# A nanobody against an HK97 gp10 family phage protein

The target is an HK97 gp10 family phage protein from Cupriavidus, possibly a single domain of it. All structures and binding effects described here are predictions, not measurements.

Target sequence: MSVSFKFDGDLAGDLDELEDQLVKDVVRPIARAGALVFYEEARRLVPVYKGAPVIRKNGRKTTPGQLRDAIYHVYSKSESTDVRAAYQVSWNATKAPHGHLVEYGHWRVNKLVKTPTGWIATTERLETHVRVPAVGFMRRAGDRAEAAIEAMRKRAAEKVAEVLKGANSDSGDDA

Starting nanobody: DVQLQASGGGSVQAGGSLRLSCVASQNIEEFSLLGWYRQVPGSQRERVALIIYDKPVYAGSVEGRFTISRDNAKNSIYLQMNNLKPEDSAVYYCRARRRSTYWGQGTQVTVSS

Predicted structure:
């Protein structure tokens, strides 16, 4: 699952003051400010696996903090233009291949046995499959949409203030 | 559709103060940008002070001397100008933007040395 955050500078009221050249310089940090809100919330919502590593039937290993540490935010060139910046928030499936099971939930079909070093999945089937409910850390991070908009608005005002200071002549700078 | 009436300009000696007012014909609470601009004959209109998403921002030349504010109950935008200098002399225009931009007619500010 991937969530994209976009800021379109064409129609933003606070950016109609900027020349087209300057718009491309400000849309990226504005969009990033929004993306960070979702990124931070997704990391907060991910359950941190604290037990010993679990080796799955396909040989993959689950370690503490693996999924939280696999969450990232990145600028998307393919979804961005000079007047629109897009960021994606997702998790690296190579680093945390179990991320989709945590997000969407799954059925556990094999019995786990506790060992001194942690839990190991056995080949013994459970008589009744166990539903492991969805955490929905990416979906639930979307509940921070108003906070992300406010972060972008704050960043936009900061960028316009920088332009206003740069728009004044520096001829009076005697310091 | 929206009308802006600027007032409060006049002549003042350097170091003096003026307060500009801009009264809108409609509610200003939902405007994303409210502000004051100024223009000297022969020059481009320049930004002086803006309220963007409820945050005031100022041109460097006026920061610390000018204060922009709003009164939603009176549909009014204000510019308090303190410690005025001759270079502040200009026609001052208010602006409001929601989806379209609207301009006031201007008010002359003259600061004598």
């Amino acid at each position: 699952m991937s969530v994209s955050f976009k800021f379109d500078g064409d129609l933003a009221g606070d950016l109609d003051e900027l020349e087209d050249q300057l718009v491309k310089d400000v849309v990226r940090p504005i969009a990033r400010a929004g993306a960070l809100v979702f990124y931070e919330e997704a990391r907060r919502l991910v359950p941190v696996y604290k037990g010993a590593p679990v080796i799955r039937k396909n040989g993959r290993k689950t370690t503490p903090g693996q999924l939280r540490d696999a969450i990232y935010h990145v600028y998307s060139k393919s979804e961005s233009t000079d007047v629109r910046a897009a960021y994606q928030v997702s998790w690296n499936a190579t680093k945390a291949p179990h991320g989709h099971l945590v997000e969407y939930g799954h059925w556990r079909v094999n019995k786990l046995v506790k060992t001194p070093t942690g839990w190991i999945a056995t080949t013994e089937r459970l008589e009744t499959h166990v539903r492991v409910p969805a955490v929905g850390f990416m979906r639930r991070a979307g509940d921070r949409a108003e906070a992300a908009i406010e972060a972008m608005r704050k960043r936009a005002a900061e960028k316009v203030a920088e332009v206003l200071k740069g728009a004044n002549s520096d001829s009076g700078d005697d310091a | 559709d929206v009308q802006l009436q600027a007032s409060g300009g006049g002549s003042v000696q350097a170091g003096g103060s003026l307060r500009l007012s801009c009264v809108a014909s409609q509610n200003i609470e939902e405007f994303s940008l409210l502000g004051w601009y100024r223009q000297v004959p022969g020059s481009q209109r320049e930004r002086v002070a803006l309220i963007i998403y409820d945050k005031p921002v100022y041109a460097g030349s006026v920061e610390g001397r000018f204060t922009i504010s709003r009164d939603n109950a009176k549909n009014s935008i204000y510019l308090q100008m303190n410690n005025l200098k001759p270079e502040d002399s200009a026609v001052y225009y208010c602006r409001a933007r929601r989806r379209s931009t609207y301009w006031g007619q201007g008010t002359q500010v003259t600061v004598s040395s």

Numbering runs sequentially along each chain, not by an antibody scheme. The nanobody sits across two helical stretches of the target. Its CDR2 residues I52, K55 and V57 rest on the stretch from target K154 to L164, while Y53 hydrogen-bonds to target D14. Framework residues Y37 and R47 meet target E17, and in CDR3, R95 pairs with target D16 and E17, and R97 with D16.

## K55W/R97Y

K55W/R97Y scores below the starting design, which remains the incumbent. Binder K55 lies against target K154 and A157, and R97 forms a salt bridge with target D16. The mutant cannot be placed reliably, but losing positive charge beside an acidic helix is a plausible cost.

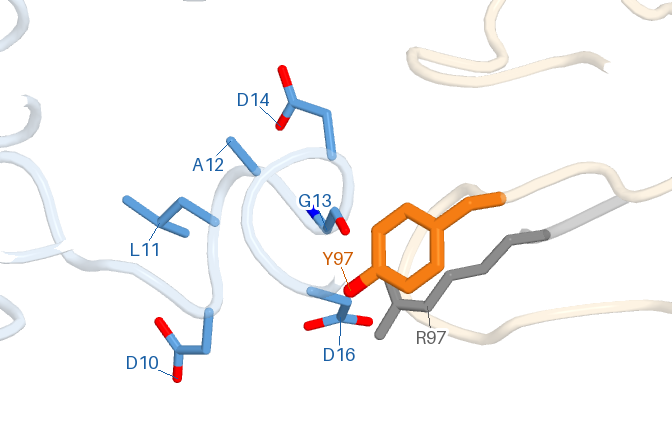
R97Y is shown near target D14 and D16, with the old side chain gray, the new one orange and target residues blue. In every panel, a dashed line is a polar contact in that particular model; a bond that most other predictions lack is treated as absent in the text.

## K55R/V57A

K55R/V57A is predicted to stabilize the complex and becomes the incumbent. R55 keeps the lysine's packing and adds a salt bridge to target E150. The smaller A57 retains target A161 but gives up L164, which binder L50 now contacts. Either the new charge pair or the reduced bulk could account for the gain.

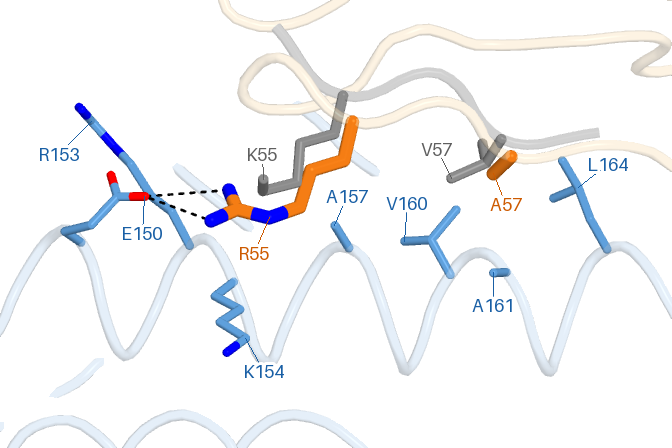
K55R/V57A appears with target E150, K154, A157, A161 and L164.

## L33F/Y53Q

By the model, L33F/Y53Q is far less likely to bind, and it is dropped. Binder L33 only grazes target D14, whereas Y53 hydrogen-bonds to it and packs against target L11, R153 and A156. No dependable pose emerges. Glutamine can hydrogen-bond but probably cannot replace the ring's packing, and the larger F33 may also interfere.

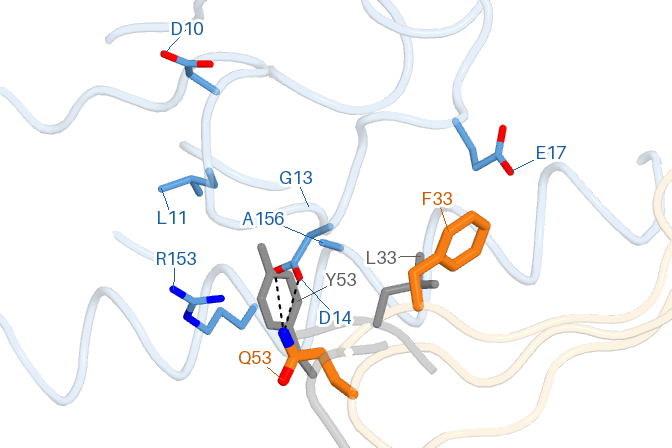
Y53Q and L33F are shown with target L11, D14, R153 and A156.

## S32W/I52V/A59Y/R97M

S32W/I52V/A59Y/R97M scores far below the incumbent, which stands. The mutations remove the S32 hydroxyl and R97 charge that engage target D14, shorten I52 against target L15, A157 and V160, and add bulk near target L164. With the mutant's placement uncertain, these possible costs cannot be separated.

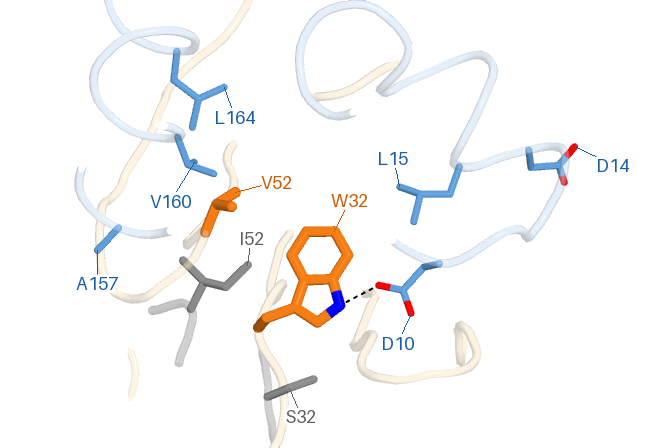
I52V and S32W appear beside target D14, L15, A157 and V160.

## I28V/S32N/I52F/R95H

I28V/S32N/I52F/R95H scores above the incumbent and replaces it. F52 keeps the isoleucine's partners and also reaches target L11, D14, L18 and A156, suggesting that its ring suits the largely nonpolar surface between the helices. N32 preserves the hydrogen bond to target D14, and binder position 28 still makes no steady contact.

H95 gives up salt bridges to target D16 and E17. Binder Y37 loses its packing on E17, while R47 trades its salt bridge there for one with target E19. Broader packing may outweigh the losses, though no mutation is tested alone.

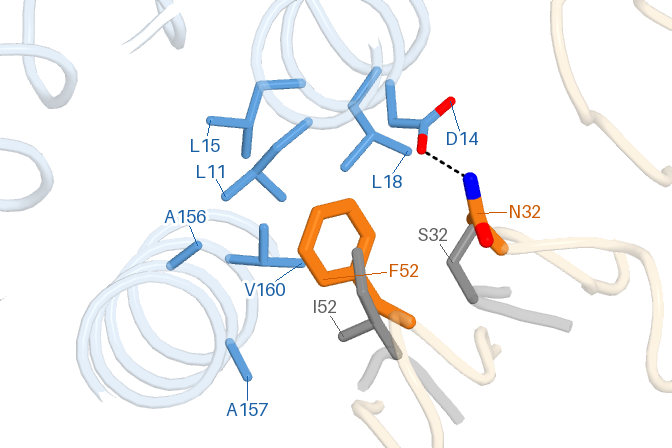
I52F and S32N are shown among target L11, D14, L15, L18 and V160.

## A57T/A59L

A57T/A59L is predicted to destabilize the complex greatly and is not kept. The binder's alanines lie against target A161 and N168, respectively. Larger, branched side chains may crowd this close approach, although the mutant yields no trustworthy structure to confirm it.

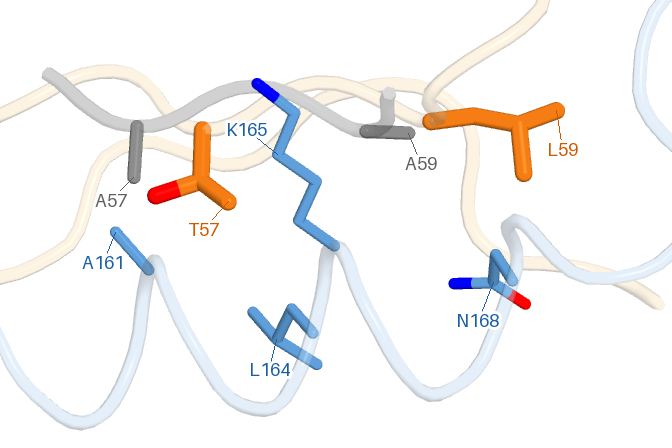
A57T/A59L appears with target A161, L164, K165 and N168.

## F52W/Y53Q/R99S/T101D

The F52W/Y53Q/R99S/T101D design scores far below the incumbent and is set aside. The pose shifts. W52 hydrogen-bonds to target E17 but loses L11, D14, L15 and A157, and Q53 merely brushes target D14 and R153. S99 forfeits the salt bridge to target D10, and D101 loses the threonine's hydrogen bond to target E17. The more negative CDR3 probably suits this acidic surface poorly.

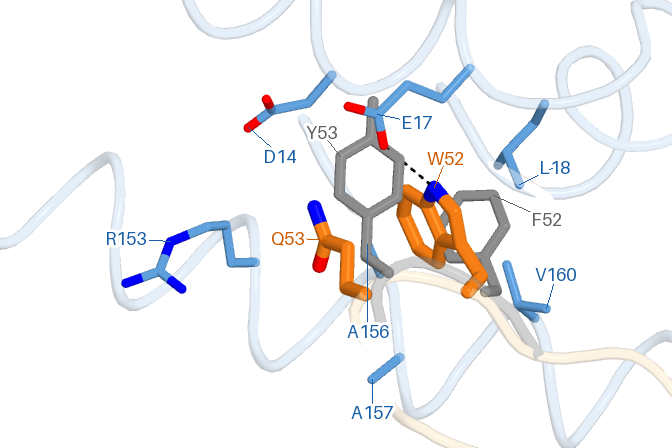
F52W and Y53Q are shown near target D14, E17 and V160, with the old binder laid onto the new pose.

## A57R/A59V/R99Y

A57R/A59V/R99Y makes binding much less likely in the model, so the incumbent holds. The alanines facing target A161 and N168 again grow, and tyrosine cannot reproduce the salt bridge from R99 to target D10. Crowding and charge loss are reasonable inferences, but the new contacts are unresolved.

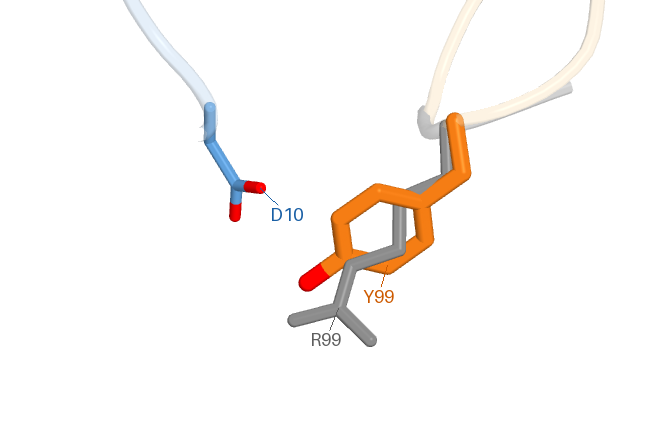
R99Y appears beside target D10, with the variant laid onto the earlier design's pose.

## F52T/Y58W/A59L/R97E

A large predicted destabilization follows F52T/Y58W/A59L/R97E, and the design is discarded. It has no convincing pose. Threonine is probably too small to cover the surface under F52, and E97 puts a negative charge where arginine pairs with target D14 and E17. W58 and L59 add bulk near target L164, K165 and N168.

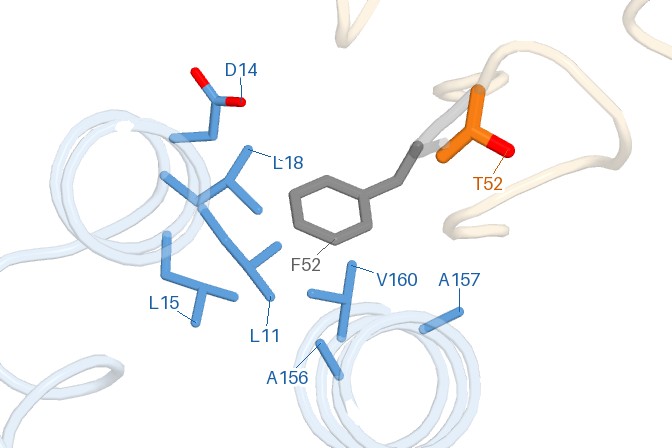
F52T is overlaid on the earlier design's pose among target L11, L15, L18 and V160.

## F52K/R99K

F52K/R99K scores far below the incumbent and is not carried forward. K99 retains the charge that pairs with target D10, whereas K52 brings a charge to the patch around target L11, L15 and V160. That makes position 52 the likelier cause, though the model cannot settle on a placement.

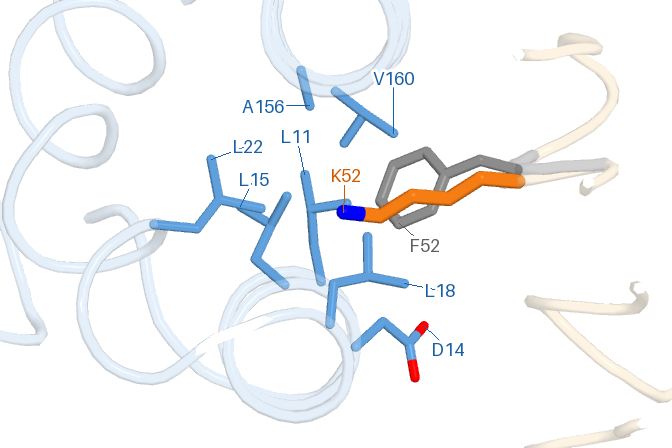
F52K is overlaid on the earlier design's pose near target L11, L15, L18 and V160.

## E29S/L33I/A59T

E29S/L33I/A59T is more likely to bind, by the model, and takes over as incumbent. Binder residue 33 moves from target L18 to D14 and E17, and binder Y37 and R47 gain hydrogen bonds to E17. T59 exchanges packing on target N168 for light contact with L164 and K165, while binder position 29 has no steady partner before or after. Y53 gains target A156 as F52 loses L11. Better seating around target E17 may explain the result.

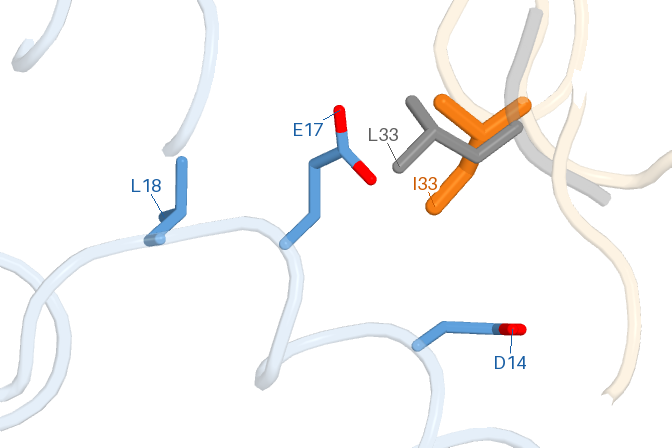
L33I is shown with target D14, E17 and L18.

## I33L/F52L/R55V/R99G

I33L/F52L/R55V/R99G is predicted to destabilize the complex severely, leaving the incumbent in place. L33 and L52 both lose target D14, although L52 keeps V160 and gains A156. V55 loses target E158, and G99 cannot bridge to target D10. A new backbone hydrogen bond between binder G60 and target L164 apparently does not compensate.

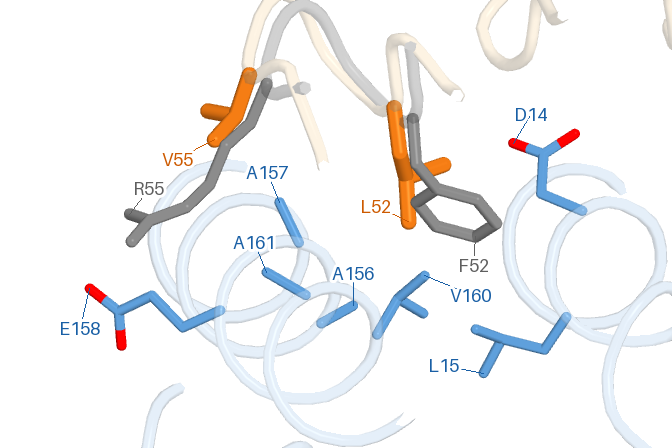
F52L and R55V appear with target D14, A156, A157, E158 and V160.

## F52H/Y53R/T59A

The model finds F52H/Y53R/T59A far less likely to bind, and the incumbent stays. Histidine is more polar than the phenylalanine on target V160, and arginine replaces a ring packed against target R153, inviting repulsion. T59A alters only a marginal contact. Without a reliable pose, these explanations are tentative.

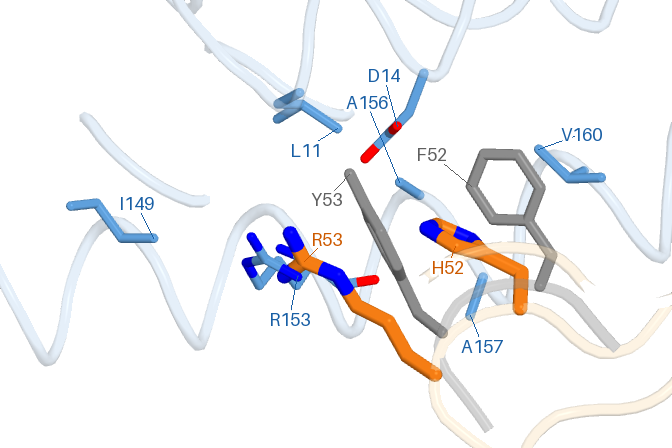
F52H and Y53R are laid onto the earlier design's pose near target D14, R153 and V160.

## N32R/Y53S/P56M

N32R/Y53S/P56M scores far below the incumbent and is dropped. Binder N32 and Y53 both hydrogen-bond to target D14, while P56 scarcely meets target A161. The mutant's orientation is uncertain, but serine is probably too short to span target L11, D14 and R153 as tyrosine does.

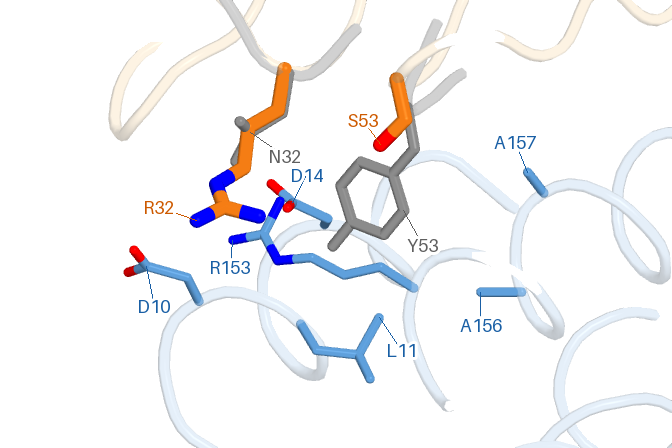
Y53S and N32R are laid onto the earlier design's pose beside target L11, D14 and R153.

## F52R/R55L/Y58H/T59S

With F52R/R55L/Y58H/T59S, the complex is predicted to be greatly destabilized, and the incumbent is retained. Charge arrives beside target V160 and disappears beside target E158, a plausible mismatch at both sites. Binder Y58 bonds to target K165 through the backbone and T59 touches it only lightly, so their roles are unclear without a credible pose.

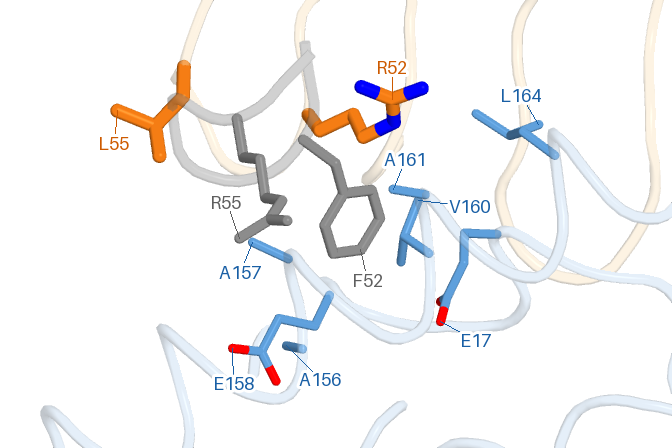
F52R and R55L are shown with target A157, E158 and V160.

## The final design and what the target wants

The best design is I28V/E29S/S32N/L33I/I52F/K55R/V57A/A59T/R95H. It scores far above the start, and its interface is predicted with moderate confidence.

Final sequence: DVQLQASGGGSVQAGGSLRLSCVASQNVSEFNILGWYRQVPGSQRERVALIFYDRPAYTGSVEGRFTISRDNAKNSIYLQMNNLKPEDSAVYYCHARRRSTYWGQGTQVTVSS

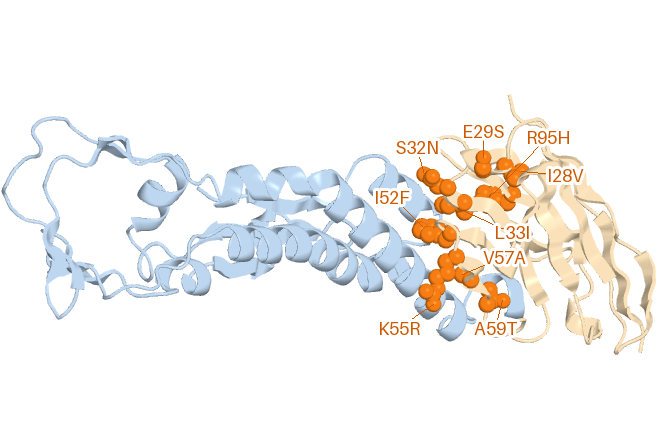
The whole final complex shows the target in pale blue and the binder in pale orange, with side chains that differ from the start as orange spheres.

Because mutations always come in groups, preferences at single positions are inferences. The predictions favor an aromatic pair in CDR2: F52 against target D14 and V160, and Y53 spanning both helices while hydrogen-bonding to D14. They also favor a small A57 against target A161, and a long, basic R55 beside target E158.

Along the target's acidic stretch, the favored partners are hydrogen-bond donors and positive charges: binder N32 for D14, binder Y37, H95 and R97 for E17, binder R47 for E19, and binder R99 for D10. Binder E63 supplies the opposite charge for target K165.

The predictions argue against polar or charged residues at binder position 52, resizing its phenylalanine, replacing Y53, adding bulk at 57 or a large nonpolar group at 59, and removing the charge of R97 or R99.